The site on 3-demethoxyubiquinol 3-hydroxylase from Alphaproteobacteria is a largely helical surface where aliphatic side chains and tyrosines lie beside a few charged groups. A binder has to cover the greasy part closely while accommodating those polar neighbours.

Target sequence: MDFKERTLNKERIEEIIRVDHAGEHGATAIYKGTLDILNLYGDEETKRIIKEMAEGEKKHVNEFNKLIKDRSIRPTALLPFWKITGYSLGALSAIYGKQAIMACTEAVEEVIDKHYSNQIEELEESGFEKDLLESIKEFHAEEVEHETIARQEGGEASPFISFFKDVVRFGCRGAIKISEKI

The starting minibinder, 66 residues long: MSEAKKARIRLLVVLILIYKKTIEESSEDLKEAGGDWGDALRQMIKDSKVDLANVQAELAAVKASN

Predicted structure:
Amino acid sequence: MDFKERTLNKERIEEIIRVDHAGEHGATAIYKGTLDILNLYGDEETKRIIKEMAEGEKKHVNEFNKLIKDRSIRPTALLPFWKITGYSLGALSAIYGKQAIMACTEAVEEVIDKHYSNQIEELEESGFEKDLLESIKEFHAEEVEHETIARQEGGEASPFISFFKDVVRFGCRGAIKISEKI
Amino acid sequence: MSEAKKARIRLLVVLILIYKKTIEESSEDLKEAGGDWGDALRQMIKDSKVDLANVQAELAAVKASN
């Protein structure tokens, strides 16, 4: 659907906040699953990198929790699914080591990068919701930084790692589309 | 301990953590859930508790199998 064919109204703003709320909880869950395994079996360098990214996500989650509450927006019905699936993805990735962890993170952040970029364009065209727009711009810049770090730390991708990233990207795109409406 | 046994133990530990997370998140959501969704959460908790117990028993068996 052409973005310009959608009228920016209250319902659309609620969809934006609902899906971003779900996505930030999912990303937090991924990092938590990864860190729980790194605490048991991982190296300190990888743990430090992931811990720093996870700390950065707290601000994002807190902001969207507040928007959900203050605006009385229904969270996605899939929120526990996002948290459980995210945790599982992070933990399972971590068993396979630093390359799998960074590949998972890069794939997720790439989808979030594109997702936020599209929302920024939509909000800028409307001229409404300037505070939301500024929050999303700030969070987008931080997610792009995480994407860059993950790409740099992941190194060269094997065909297997490249396939893994494709699966993660596909799943995230699907989850975002569903969570906007449900 | 063989590398295969170590890998199996790590996988079982991850599964335990995942089932515990599932129970935790489903139980929290259940506090405000009703109707069919509440019933679905109750069933997921029940199933996850059974699966958790089974994986914990398997982990103990694997550790004892030296």

Nothing was measured in the lab: every structure was predicted, and every effect was judged from the computed interface.

## Gly34 and Trp37

Changing loop residue Gly34 to Asp and second-helix Trp37 to Tyr was predicted to be neutral against the start, our initial baseline. Position 34 had no consistent partner either way. Trp37 had grazed target Ala77 and Pro80, whereas the tyrosine met target Phe81. Neither mutation was kept.

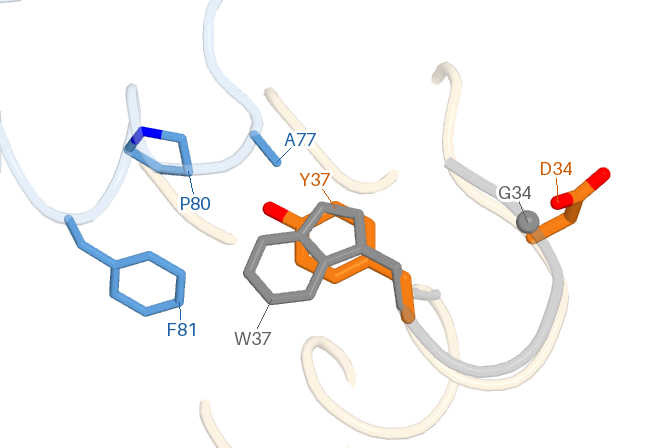
Trp37 to Tyr and Gly34 to Asp, old side chains gray and new orange, with target Ala77, Pro80 and Phe81 in blue. In every panel, a dashed line is a polar contact in that particular model; the text follows the consensus of the predictions, so the two can differ.

## Methionine at 10

Arg10 to Met, in the binder's first helix, ranked far lower. Arginine had rested against target Tyr41, but the mutant could not be placed reliably. Methionine is also long and flexible, which suggests that the charged tip mattered.

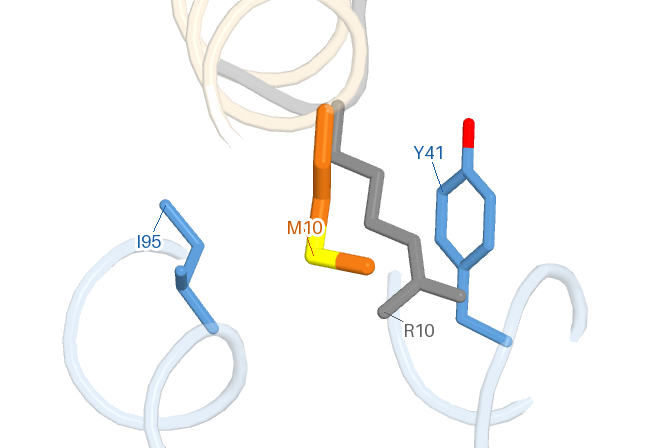
Arg10 to Met, with target Tyr41 and Ile95.

## Glutamine at 10

With Arg10 to Gln, predicted affinity decreased. Glutamine still lay against target Tyr41, so that contact alone did not explain the difference. A neutral amide may only partly replace a guanidinium beside an aromatic ring.

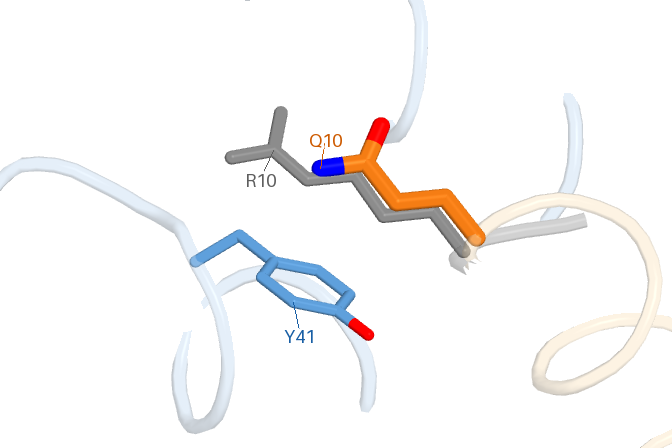
Arg10 to Gln, with target Tyr41.

## Val14 and Ser26

Val14 to Trp with Ser26 to Met, both in the first helix, came out far behind in the prediction. Valine had nestled among target Ile37, Ala91 and Leu92, while serine skimmed target Ile84. No dependable binding mode remained, possibly because the indole was too bulky.

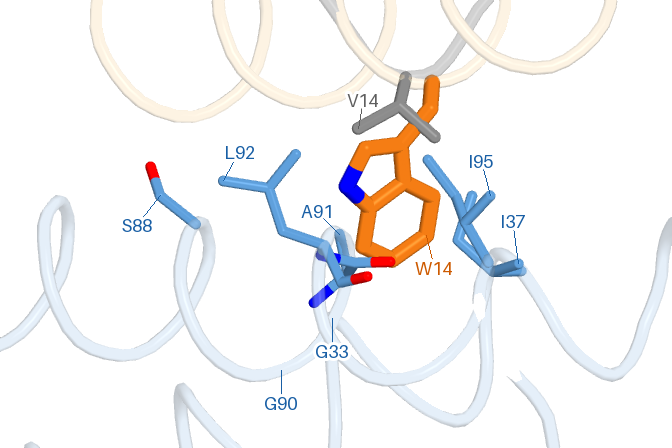
Val14 to Trp, laid onto the earlier pose, with target Ile37, Ala91 and Leu92.

## Val14 and Leu17

Pairing Val14 to Phe with Leu17 to Val was predicted to be strongly deleterious. The binder had no convincing placement. Crowding at 14, or shortening the leucine that had leaned on target Tyr87 one turn along, could have been responsible.

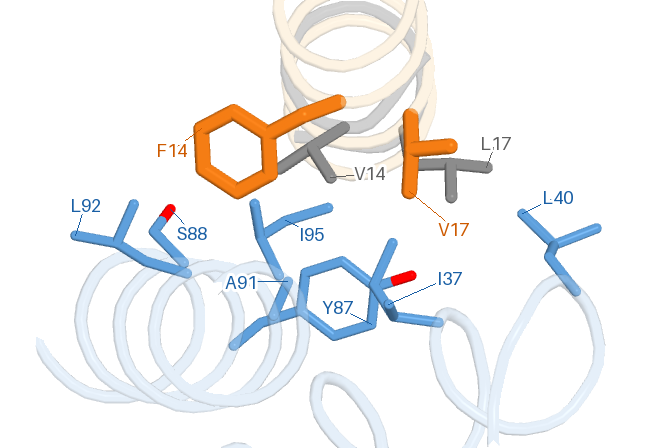
Val14 to Phe and Leu17 to Val, with target Ile37, Tyr87 and Leu92.

## Isoleucine at 14

On its own, Val14 to Ile ranked far lower. One extra carbon, facing target Ile37, Ala91 and Leu92, left the docking uncertain. Since the side chain stayed hydrophobic, I infer that there was little spare room.

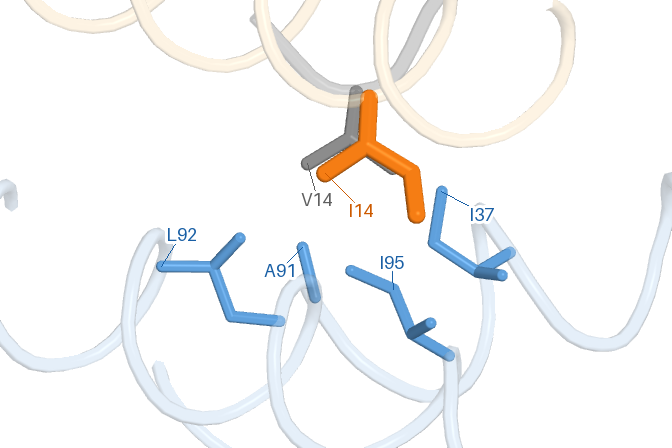
Val14 to Ile, with target Ile37, Ala91, Leu92 and Ile95.

## Arg10 and Thr22

Predicted affinity decreased sharply for Arg10 to Tyr plus Thr22 to Met. The original residues had touched target Tyr41 and Ile84, respectively; the mutant lacked a trustworthy pose. Losing arginine had been costly before, though methionine may have contributed.

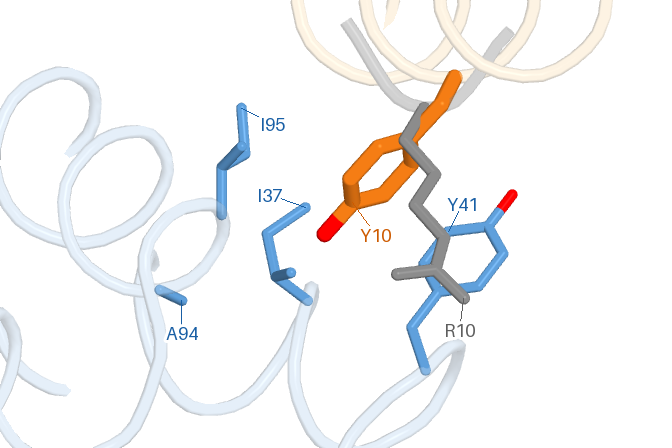
Arg10 to Tyr, with target Ile37, Tyr41 and Ile95.

## Isoleucine at 22

Thr22 to Ile ranked level with the baseline and was not kept. Both beta-branched residues sat against target Ile84, so the hydroxyl appeared dispensable.

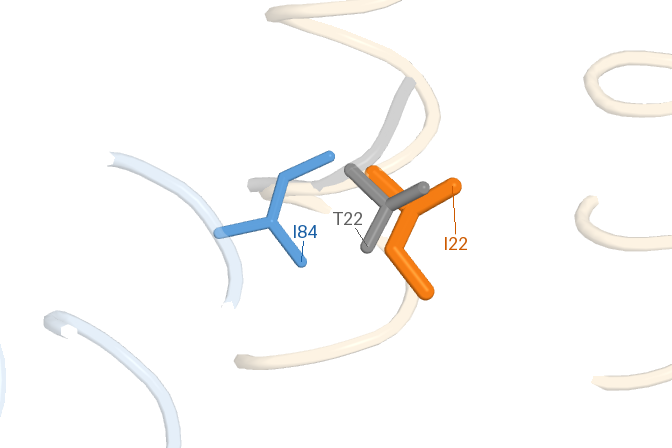
Thr22 to Ile, with target Ile84.

## Tyrosine at 21

Lys21 to Tyr, in the first helix, ranked higher and became the baseline. Lysine had contacted only target Tyr87; tyrosine also reached target Lys32, Lys83 and Ile84. The ring probably offered broader packing while removing a positive charge near those lysines. Binder Trp37 settled onto target Pro80, while binder Glu25 lost its packing against target Lys83 and Ile84.

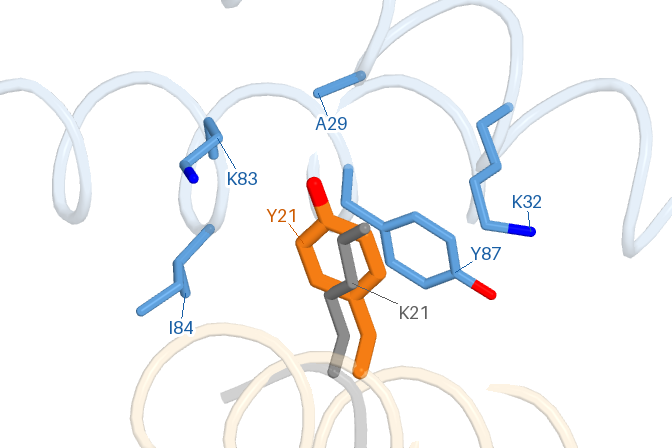
Lys21 to Tyr, with target Lys32, Lys83, Ile84 and Tyr87.

## Tyrosine at 11

Leu11 to Tyr was predicted to be neutral and was left behind. Leucine had brushed target Leu92 and Ile95. The ring engaged Leu92 more fully, and binder Leu41 met target Pro80, but the added contact brought no evident advantage.

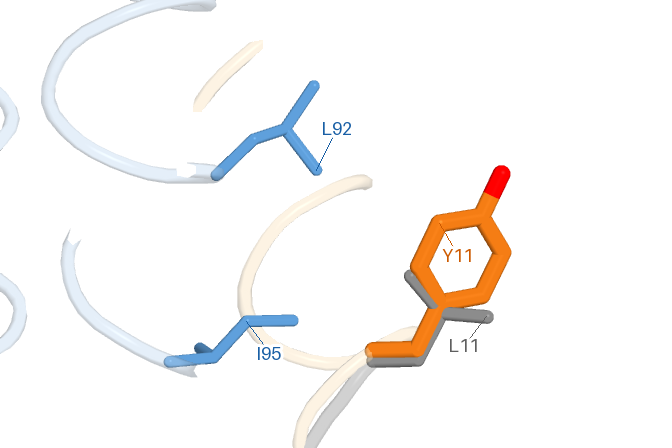
Leu11 to Tyr, with target Leu92 and Ile95.

## Val14 and Ile18

The mutant combining Val14 to Asp and Ile18 to Tyr ranked lower. It also docked differently. Asp14 lost valine's hydrophobic partners, and position 18 left target Tyr87 and Ser88 for target His25 and Val61, hydrogen bonding to target Asn62. The cost of burying a carboxylate, or of fitting a larger ring, may have driven the move.

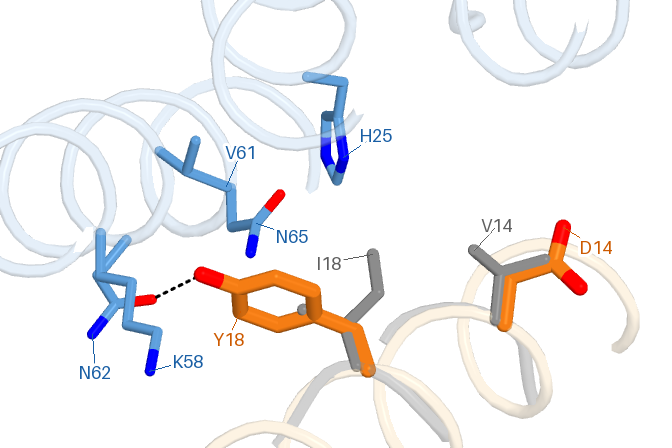
Ile18 to Tyr and Val14 to Asp, the old binder laid onto the new pose, with target His25, Val61 and Asn62.

## Glutamate at 21

Tyr21 to Glu was expected to hurt badly. Glutamate formed a salt bridge with target Lys32 and still touched target Tyr87, but gave up target Lys83 and Ile84. An ion pair apparently could not replace the ring's packing.

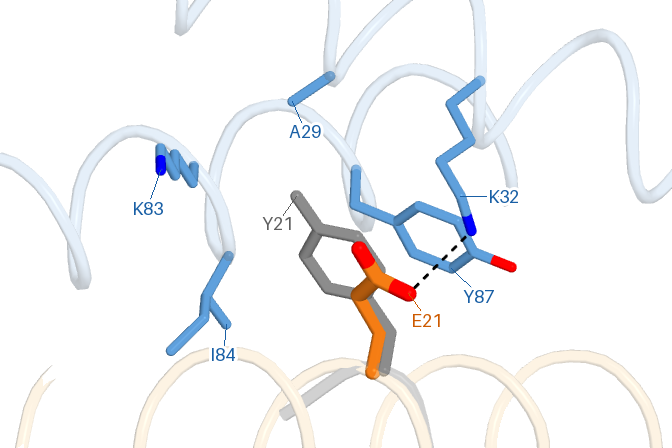
Tyr21 to Glu, with target Lys32, Lys83, Ile84 and Tyr87.

## Phenylalanine at 13

Val13 to Phe came out behind in the prediction. Valine had lain at the fringe of target Leu40 and Tyr41, and phenylalanine pressed onto Leu40. Binder Arg10 exchanged target Tyr41 for Ile95, a shift that perhaps outweighed new second-helix contacts with target Ala77 and Pro80.

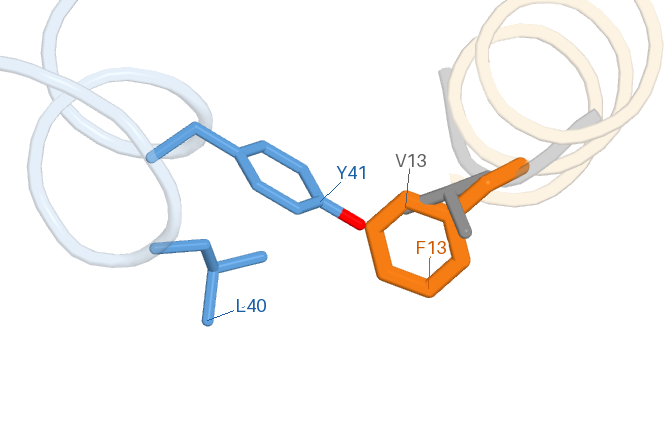
Val13 to Phe, with target Leu40 and Tyr41.

## Tryptophan at 14

Made alone on the Tyr21 baseline, Val14 to Trp ranked far lower. The indole kept target Ala91, Leu92 and Ile95, lost target Ile37, and hydrogen bonded to the backbone of target Ser88. Those contacts hardly explain so large a drop; the bulk may have prevented close seating of the helix.

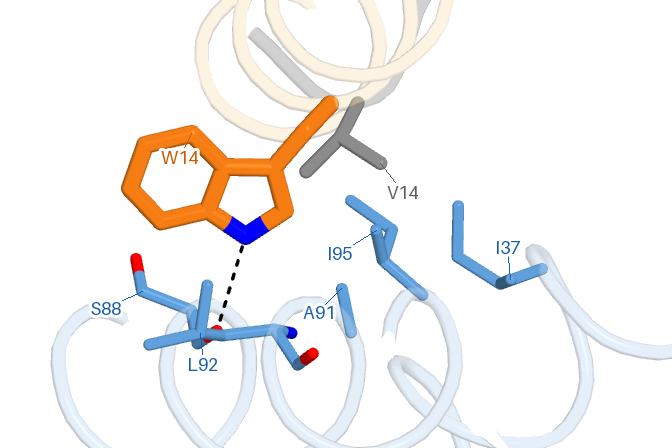
Val14 to Trp, with target Ile37, Ser88, Ala91 and Leu92.

## Alanine at 29

Asp29 to Ala, late in the first helix, was predicted to be beneficial and joined Tyr21 in the baseline. Both residues contacted target Pro80, but a methyl group plausibly suits that nonpolar ring better, and alanine favors helices. Binder Ile18 also picked up target Leu92.

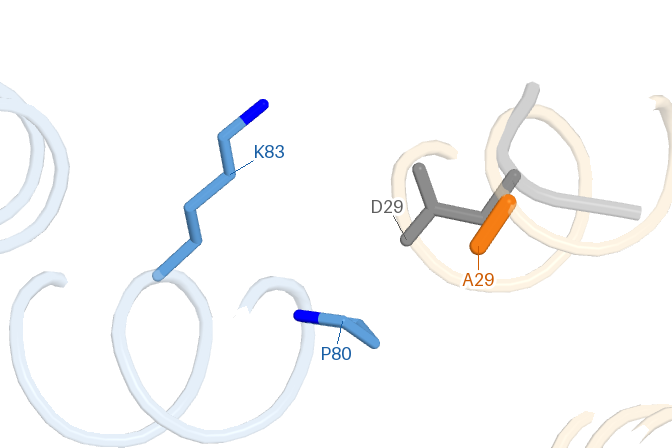
Asp29 to Ala, with target Pro80 and Lys83.

## Arg10 and Val14

Arg10 to Val together with Val14 to Leu decreased predicted affinity. Val10 kept target Tyr41 and added Ile95, but Leu14 lost target Ile37 and Leu92, and binder Ile18 lost Leu92 too. Packing seemed to loosen, though either mutation could have caused the decline.

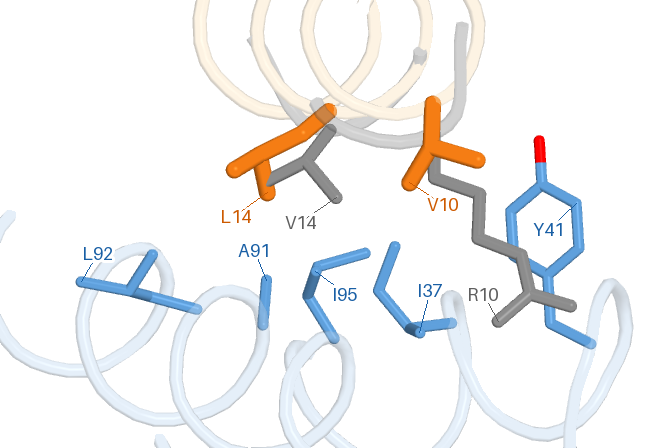
Val14 to Leu and Arg10 to Val, with target Ile37, Tyr41, Leu92 and Ile95.

## Val14 and Leu41

Val14 to Ala with Leu41 to His came out ahead in the prediction, and both entered the baseline. Alanine only grazed the patch valine had occupied, while binder Leu11, Leu17 and Ile18 gained target Ile95, Tyr87 and Ala91, respectively. In the second helix, histidine rested on target Pro80, where leucine had lacked a lasting contact. A smaller residue at 14 may have let its neighbours approach, but neither mutation was tested alone.

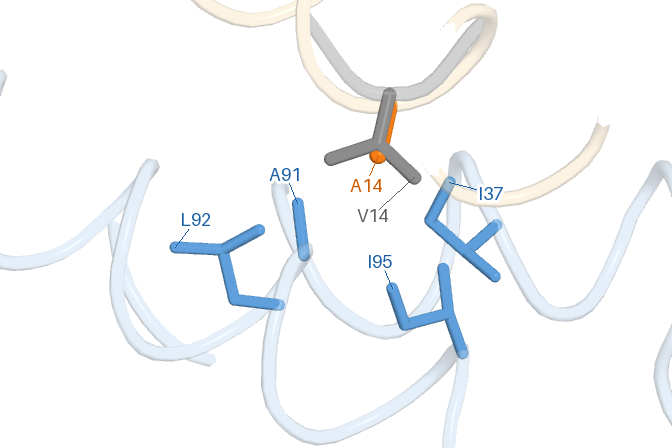
Val14 to Ala, with target Ile37, Ala91, Leu92 and Ile95.

## Val13 and Glu25

Val13 to Ile plus Glu25 to Asp left the ranking essentially unchanged, and neither was kept. Position 13 traded target Tyr41 for a glancing touch on Leu40. The shorter acid preserved the salt bridge to target Lys83 and the contact with target Ile84, which may explain the tolerance.

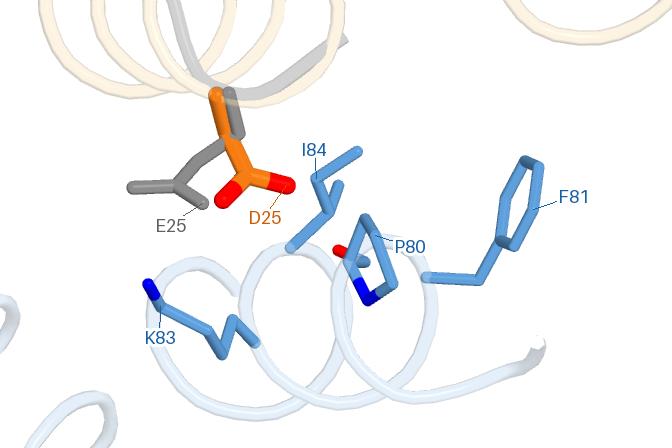
Glu25 to Asp, with target Pro80, Lys83 and Ile84.

## What this target wants

The best design carried Val14 to Ala, Lys21 to Tyr, Asp29 to Ala and Leu41 to His. It ranked far above the start, with a confidently predicted interface.

Its sequence: MSEAKKARIRLLVALILIYKYTIEESSEALKEAGGDWGDAHRQMIKDSKVDLANVQAELAAVKASN

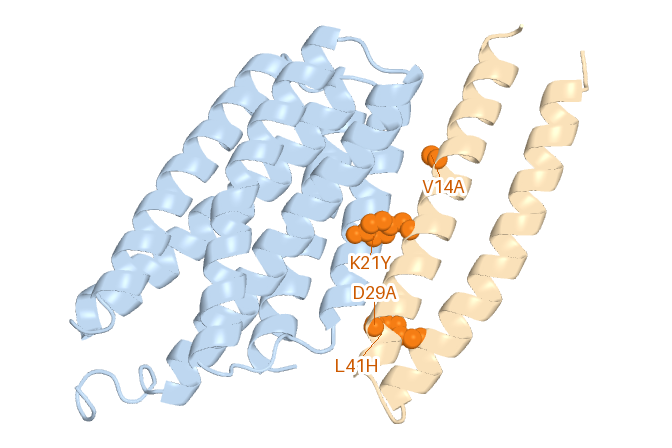
The final complex, target pale blue and binder pale orange, with side chains that differ from the start as orange spheres.

The predictions favor an interface carried by the binder's first helix. Arginine at 10 lies against target Tyr41, and aliphatic residues at 11, 17 and 18 cover the target helix from Tyr87 to Ile95. Tyrosine at 21 spans target Lys32, Lys83, Ile84 and Tyr87. Further along, threonine or isoleucine serves at 22, an acid at 25 pairs with target Lys83, and alanine at 29 suits target Pro80. Binder Trp37 and His41 add second-helix contacts around target Ala77, Leu78 and Pro80.

The predictions also favor keeping binder position 14 small and nonpolar. They argue against anything larger than valine there, against replacing Arg10, against phenylalanine at 13, and against trading the ring at 21 for a salt bridge.